# Reading a Binder's Interface on a Pentatricopeptide Protein

## The face of the target being covered

The binder covers a mostly helical face of a putative pentatricopeptide protein from Rosaceae, in a sequence that may be only one domain of it. Proteins of this family are built from repeated pairs of helices, and many bind RNA. Every structure and binding outcome described here comes from computation; none has been measured.

Target sequence: MQELKIHPTEETFTCMINVYSSLGMFRNITFLWGDMKRNMDNGNLVVSRDLYEYLLLNFVRGGYFERVMEVINYMKEHSMFADKWMYRSEFLKLHKNLYRNLKASEARTYAQRKRLEYVQAFRKWVGID

Starting design, the first baseline: NLENVTEEEHENLTPEQREERSRLRLERADREGEAAVAAAGGEEEAEAIRDAYMEELRARYSPEEILELELLA

Structure prediction before any mutation:
């Protein structure tokens, strides 16, 4: 791939995200997102609103709230709206206990405190808090 | 079509329409994911594709760069 200067397309990333999403491999999607950012920086990839929203969905489902807030910021920089209703609903369905537990007592490591910060930022963005 | 609305159209949806739109979008995402696994040749082949991609990343990037991708991504 590198020797032929063939660059992944939006469709390439979408297909890979579809596979990882169906298998519940959300961590692998964070690596794809990193690779997407590198390709966007090099001018080799343009990401549509639909793909950004698909990334958001997967990162919310996987509980990667730092990535969620990062993608939201990318969408804002491109003047793209996001359907907050769906992400709010998915959060309440999948992660209500996560927030409660982090808030209650056990978010005391650095990693847990950072996770709480991003969950709180997400909750504010979708209008829960 | 509730799935494909403009921002203005979205702002005018009733709560019931917003919930139905969300349901349709979630169903489509799940359906496309299942189709992608099937197109890859099933779960074993899809996992092999993941493993091959991870090996390619390790060939292109240092362990530090891979950690950076995970932390920043």
């Amino acid at each position: 791939m590198q020797e032929l200067k063939i660059h992944p397309t939006e469709e390439t990333f979408t297909c890979m995200i579809n596979v990882y999403s169906s298998l519940g491999m959300f961590r692998n999607i964070t690596f794809l997102w990193g690779d997407m950012k590198r390709n966007m920086d090099n001018g080799n990839l343009v990401v549509s609103r639909d793909l950004y929203e698909y990334l958001l969905l997967n990162f919310v489902r996987g509980g990667y709230f730092e990535r969620v807030m990062e993608v939201i910021n990318y969408m804002k920089e491109h003047s793209m709206f996001a359907d907050k209703w769906m992400y709010r609903s998915e959060f309440l369905k999948l992660h209500k206990n996560l927030y409660r537990n982090l808030k209650a007592s056990e978010a005391r490591t650095y990693a847990q405190r950072k996770r709480l910060e991003y969950v709180q930022a997400f909750r504010k963005w979708v209008g829960i808090d | 079509n509730l799935e494909n609305v403009t921002e203005e159209e979205h702002e005018n949806l009733t709560p019931e329409q917003r919930e139905e739109r969300s349901r349709l979008r979630l169903e489509r995402a799940d359906r496309e994911g299942e189709a992608a696994v099937a197109a890859a040749g099933g779960e074993e082949e899809a996992e092999a594709i993941r493993d091959a991609y991870m090996e390619e990343l390790r060939a292109r990037y240092s362990p530090e760069e891979i950690l950076e991708l995970e932390l920043l991504a």

The target's face mixes greasy and charged patches. Met16, Val19, Tyr20, Leu23, Phe31 and Leu32 offer nonpolar surface, with Arg27, Asp35 and Arg38 close by in the sequence. Farther along, a loop carries Phe81 and Asp83 and leads into a helix with Trp85 and Met86. The binder is a 73-residue chain of four helices with a short tail. Each mutant below is compared with the baseline of the moment, so try to answer each question before reading on.

## Helix 3 over the greasy patch

Does Tyr53→Leu, in the binder's helix 3, make this a better binder by prediction?

Result: No, a worse one is predicted, and the baseline stays. Tyr53 rests on the target's Met16 and Leu32 and hydrogen-bonds to Asp35. The model gives no reliable placement for the mutant, so its new contacts are unknown. Leucine has neither an aromatic ring nor a hydroxyl, which may be the cost.

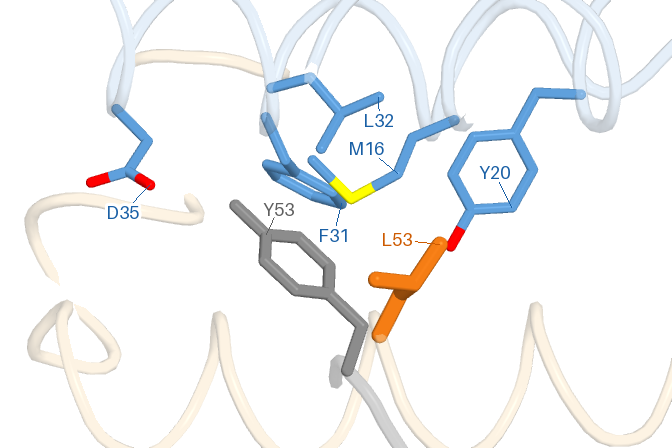
Close-up of Tyr53→Leu, with the old side chain gray, the new one orange, and the target's Met16, Tyr20, Phe31, Leu32 and Asp35 blue. Only one of the repeated predictions is pictured each time, with dashes for its possible hydrogen bonds; the text goes by what most predictions agree on, which may be fewer bonds.

Does Ile49→Leu, also in helix 3, do anything to predicted binding at all?

Result: Yes, it is predicted to strengthen it, and Leu49 joins the baseline. Ile49 has no steady contact with the target, and Leu49 only grazes Tyr20. Both side chains are nonpolar and alike in size, so the contacts do not really explain the gain.

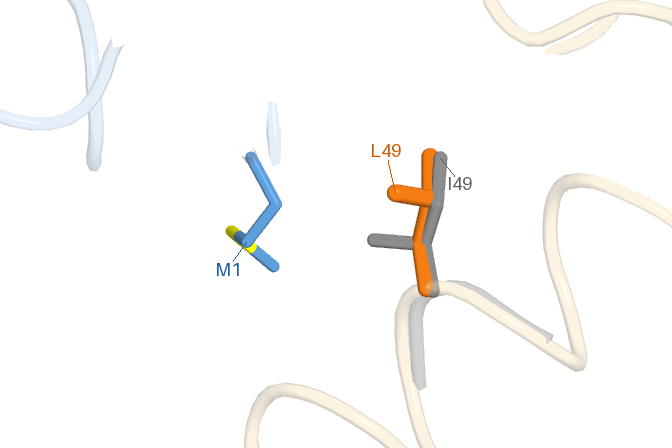
Close-up of Ile49→Leu, with the target's Met1.

## Helices 1 and 2 around the aromatic loop, and the tail

Which better describes the Glu7→Val/Leu72→Val mutant, changed in helix 1 and in the tail: a stronger predicted binder than the baseline, or a weaker one?

Result: A weaker one, by prediction, so neither substitution is kept. Residue 7 touches the target's Phe81 before and after. Leu72 has a faint contact with Arg67 that Val72 loses, perhaps because valine is smaller. Elsewhere, the binder's Glu47 gains contact with Met25. These small shifts hardly account for the drop, and the two substitutions cannot be told apart.

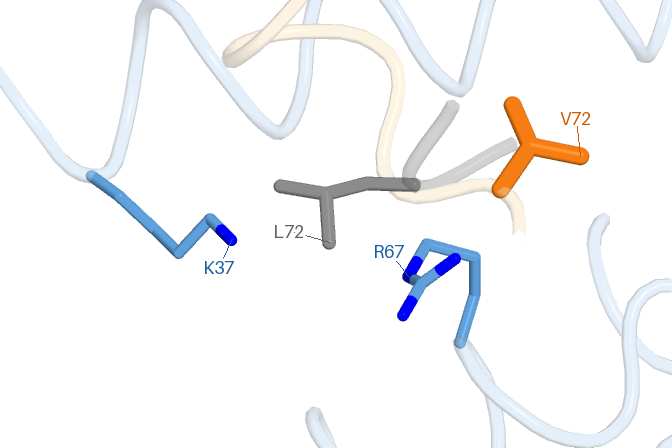
Close-up of Leu72→Val, with the target's Lys37 and Arg67.

Would the Arg21→Phe mutant, changed in helix 2, be predicted to bind the target less well than the baseline?

Result: Yes, less well, and Arg21 stays. Arg21 forms a salt bridge with the target's Asp83, although it also sits near the like-charged Arg49. Phe21 merely brushes Asp83. The likely loss is the positive charge, since phenylalanine cannot form a salt bridge.

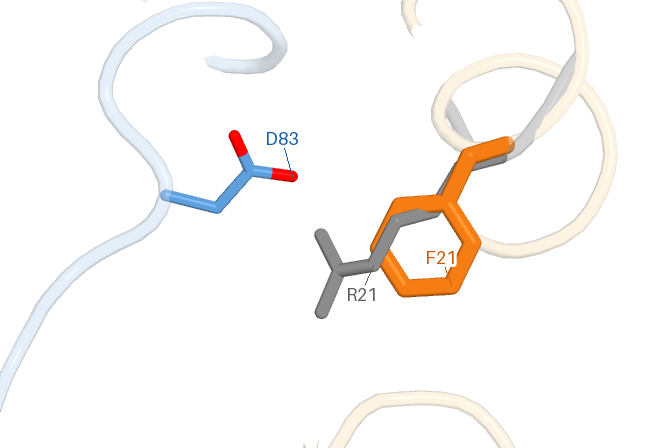
Close-up of Arg21→Phe, with the target's Asp83.

Does Glu19→Arg/Glu68→Asp, in helices 2 and 4, make this a better binder by prediction?

Result: No, a worse one is predicted, and the baseline is unchanged. Glu19 hydrogen-bonds to the target's Trp85; Arg19 lies against that residue without the hydrogen bond. Residue 68 has no steady target contact in either form. The lost hydrogen bond is a plausible cause, but the paired substitutions leave it unproven.

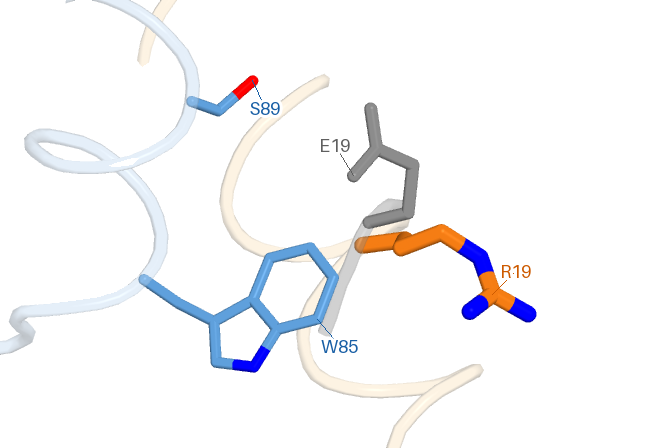
Close-up of Glu19→Arg, with the target's Trp85 and Ser89.

Does His10→Tyr, in helix 1, do anything to predicted binding at all?

Result: Yes, it is predicted to strengthen it, and Tyr10 enters the baseline. His10 touches the target's Phe81 and Asp83 and hydrogen-bonds to Asp83. Tyr10 keeps all of that and adds a hydrogen bond to the backbone of Trp85, while the binder's Pro15 now touches Trp85 too. A larger aromatic side chain with a hydroxyl seems to suit this aromatic, polar corner.

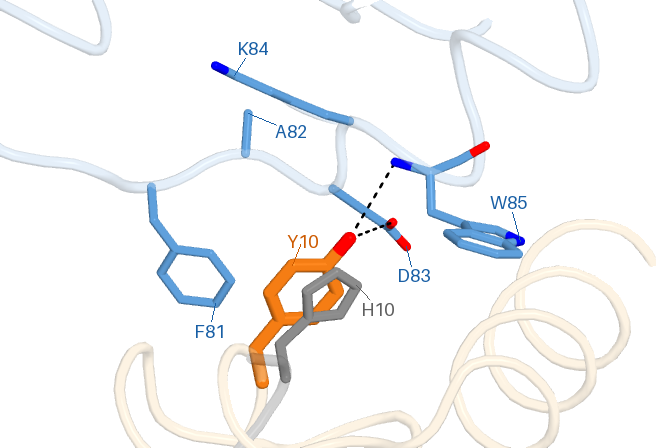
Close-up of His10→Tyr, with the target's Phe81, Ala82, Asp83, Lys84 and Trp85.

## Across helices 2, 3 and 4

Which better describes the Arg50→Ala/Ala73→Gln mutant, changed in helix 3 and at the end of the tail: a stronger predicted binder than the baseline, or a weaker one?

Result: A stronger one, by prediction, and both substitutions are carried forward. Arg50 lies over the target's Tyr20, Met25 and Asn28; Ala50 keeps only Tyr20, but its backbone hydrogen-bonds there. Ala73 touches Tyr64, whereas Gln73 reaches Tyr64 and Arg27 and hydrogen-bonds to Thr30. The binder's Met54 also gains Asn28, while Ala36 and Val37 lose Val19 and Glu70 loses its salt bridge with Arg27. Glutamine's polar side chain may help, but the pair cannot be separated.

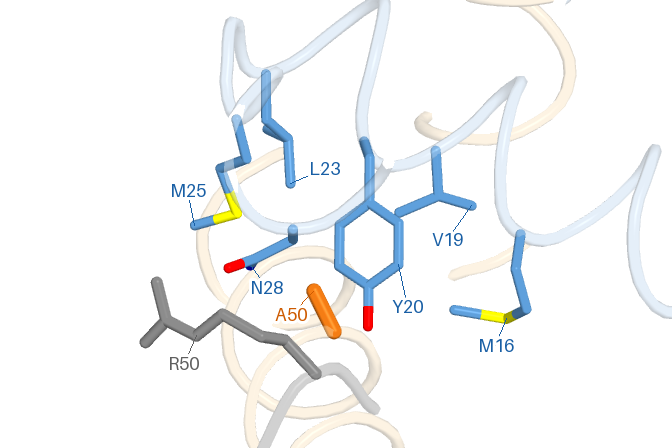
Close-up of Arg50→Ala, with the target's Met16, Val19, Tyr20, Leu23, Met25 and Asn28.

Would the Leu57→Ile/Leu69→Arg mutant, changed in helices 3 and 4, be predicted to bind the target less well than the baseline?

Result: No, about as well, so the baseline stays. Residue 57 rests on the target's Phe31, Leu32 and Asp35 in both forms, as expected of two nonpolar side chains of similar size. Residue 69 keeps its contact with Phe31 even as arginine. Elsewhere, Tyr61 gains Phe31, while Glu65 loses a salt bridge with Arg38 and Gln73 its hydrogen bond to Thr30.

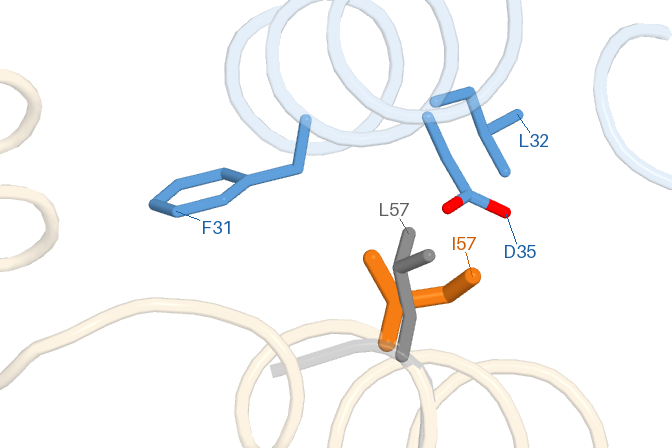
Close-up of Leu57→Ile, with the target's Phe31, Leu32 and Asp35.

Does Arg21→Glu, in helix 2, make this a better binder by prediction?

Result: No, a worse one is predicted, and Arg21 stays again. Its salt bridge with the target's Asp83 disappears, and Glu21 has no steady contact. Pro15 also loses Trp85, and Gln73 loses Arg27 and Thr30. A negative side chain facing the negative Asp83 is probably unfavorable.

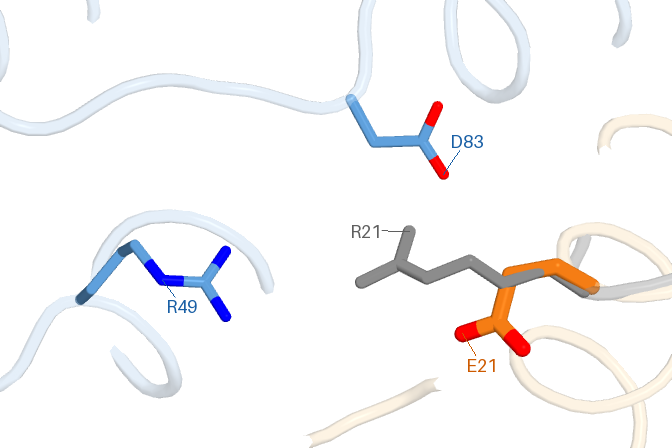
Close-up of Arg21→Glu, with the target's Arg49 and Asp83.

Does Ile66→Leu, in helix 4, do anything to predicted binding at all?

Result: Not really; it is predicted to be neutral and is not adopted. Ile66 only skims the target's Phe31, and Leu66 has no steady contact, so there was probably little to lose. Nearby, Glu70 gains a salt bridge with Arg27 as Gln73 lets go of that residue.

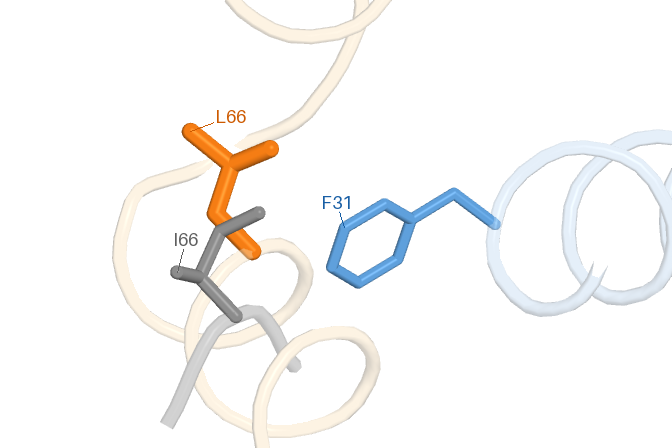
Close-up of Ile66→Leu, with the target's Phe31.

## Along helix 2

Which better describes the Pro15→Ile mutant: a stronger predicted binder than the baseline, or a weaker one?

Result: Neither; equivalent binding is predicted, and Pro15 stays. Both side chains rest on the target's Trp85, and both are nonpolar, which may be all this spot asks. Glu19 gains contact with Trp85, but Arg58 comes near the like-charged Arg27, and Gln73 loses Arg27.

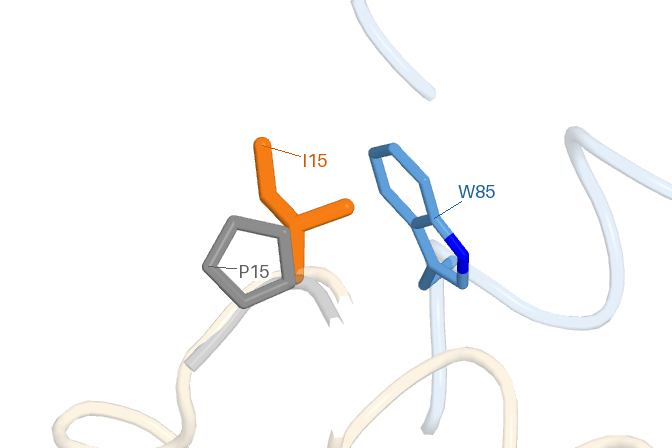
Close-up of Pro15→Ile, with the target's Trp85.

Would the Arg18→Lys mutant be predicted to bind the target less well than the baseline?

Result: No, about as well, and the baseline keeps Arg18. Either side chain lies against the target's Trp85. Both are long and positively charged, which probably makes them interchangeable here.

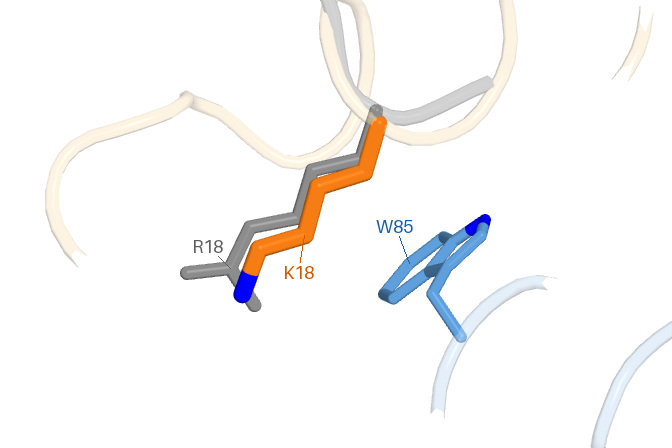
Close-up of Arg18→Lys, with the target's Trp85.

Does Asp30→Glu make this a better binder by prediction?

Result: No, it is predicted to be no different, so Asp30 stays. Asp30 forms a salt bridge with the target's Arg61, yet Glu30 has no steady contact despite carrying the same charge. Gln73 also loses Arg27 and Thr30. Arg25, meanwhile, gains contact with Glu53 and a hydrogen bond to Tyr87, which may offset the losses.

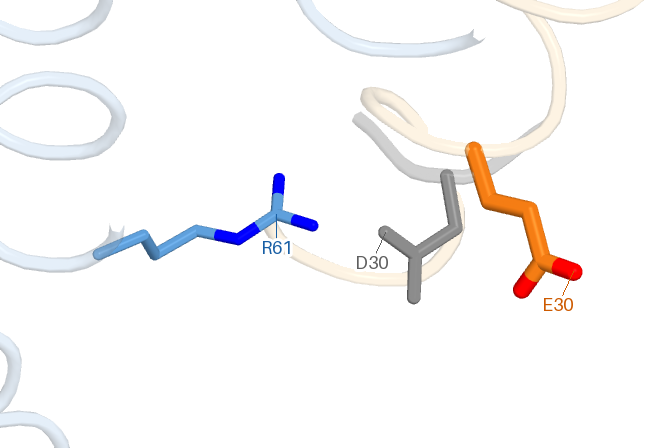
Close-up of Asp30→Glu, with the target's Arg61.

## Helix 3's near end and the first two helices

Does Glu43→Val, in helix 3, do anything to predicted binding at all?

Result: Not really; it is predicted to be neutral, and Glu43 stays. Both side chains only graze the target's Leu23, so swapping charge for a nonpolar group probably matters little. Glu70 gains a salt bridge with Arg27, while Gln73 loses contact with it.

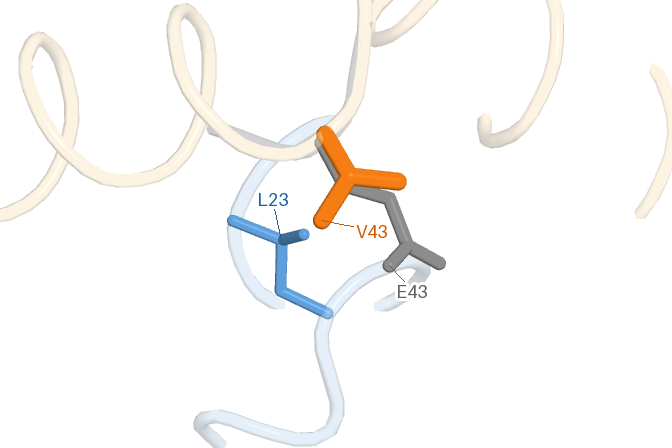
Close-up of Glu43→Val, with the target's Leu23.

Which better describes the Glu19→Asp mutant, changed in helix 2: a stronger predicted binder than the baseline, or a weaker one?

Result: A stronger one, by prediction, and Asp19 joins the baseline. Glu19 hydrogen-bonds to the target's Trp85; Asp19 does so too and also rests against it. The shorter acid may fit more closely while keeping its charge. Tyr61 gains Phe31, and Gln73 loses Arg27.

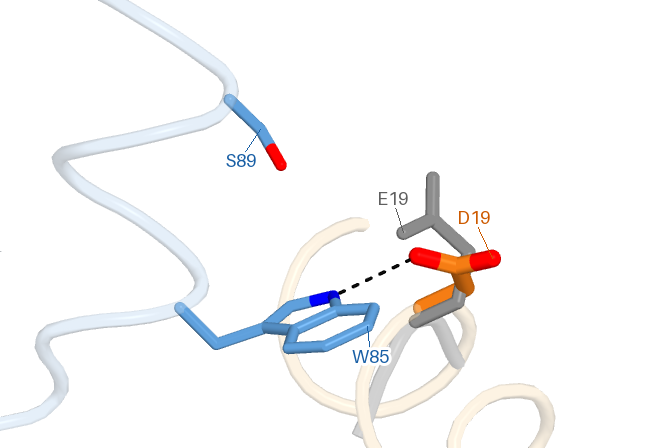
Close-up of Glu19→Asp, with the target's Trp85 and Ser89.

Would the Glu7→Arg/Arg58→Lys mutant, changed in helices 1 and 3, be predicted to bind the target less well than the baseline?

Result: No, about as well, so neither substitution is adopted. Arg7 keeps Glu7's contact with the target's Phe81 and adds a hydrogen bond to the backbone of Ser79. Residue 58 touches Phe31 in both forms, and Tyr53 gains Thr12. The added contacts bring no predicted gain, and the contacts do not say why.

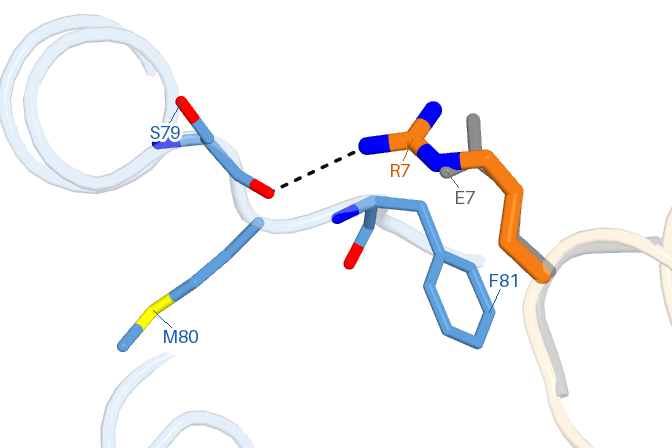
Close-up of Glu7→Arg, with the target's Ser79, Met80 and Phe81.

The overall best is therefore the starting design with His10→Tyr, Glu19→Asp, Ile49→Leu, Arg50→Ala and Ala73→Gln. It is predicted to be far better than the start.

Final design: NLENVTEEEYENLTPEQRDERSRLRLERADREGEAAVAAAGGEEEAEALADAYMEELRARYSPEEILELELLQ

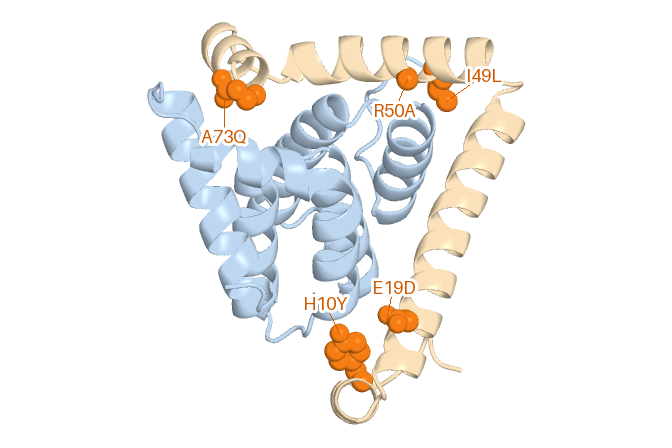
The whole final complex, target pale blue and binder pale orange, with the side chains that differ from the start as orange spheres.

## What this target wants from a binder

The predictions favor a binder that meets the Phe81 to Trp85 stretch with matched chemistry. Position 10 favors tyrosine, an aromatic side chain that can also hydrogen-bond. Position 21 favors arginine opposite Asp83; both a neutral aromatic and an acid are predicted to be worse. Position 19 favors a short acid beside Trp85, and arginine there is suspect, though it was tried only alongside another substitution.

Over the greasy patch, position 53 favors tyrosine over leucine. In the final model it still rests on Met16 and Leu32, without the hydrogen bond to Asp35, so its ring may matter more than its hydroxyl. Position 57 should stay nonpolar on present evidence, and leucine is favored at 49 for reasons the contacts leave open. Alanine at 50 and glutamine at 73 are favored only as a pair.

Other positions look forgiving: 15 accepts proline or isoleucine, 18 arginine or lysine, and 30, 43 and 66 tolerate the single changes tried. Position 7 remains unclear, because it was only ever changed with a partner. Above all, the predictions advise against giving up the positive charge at 21 or the tyrosine at 53.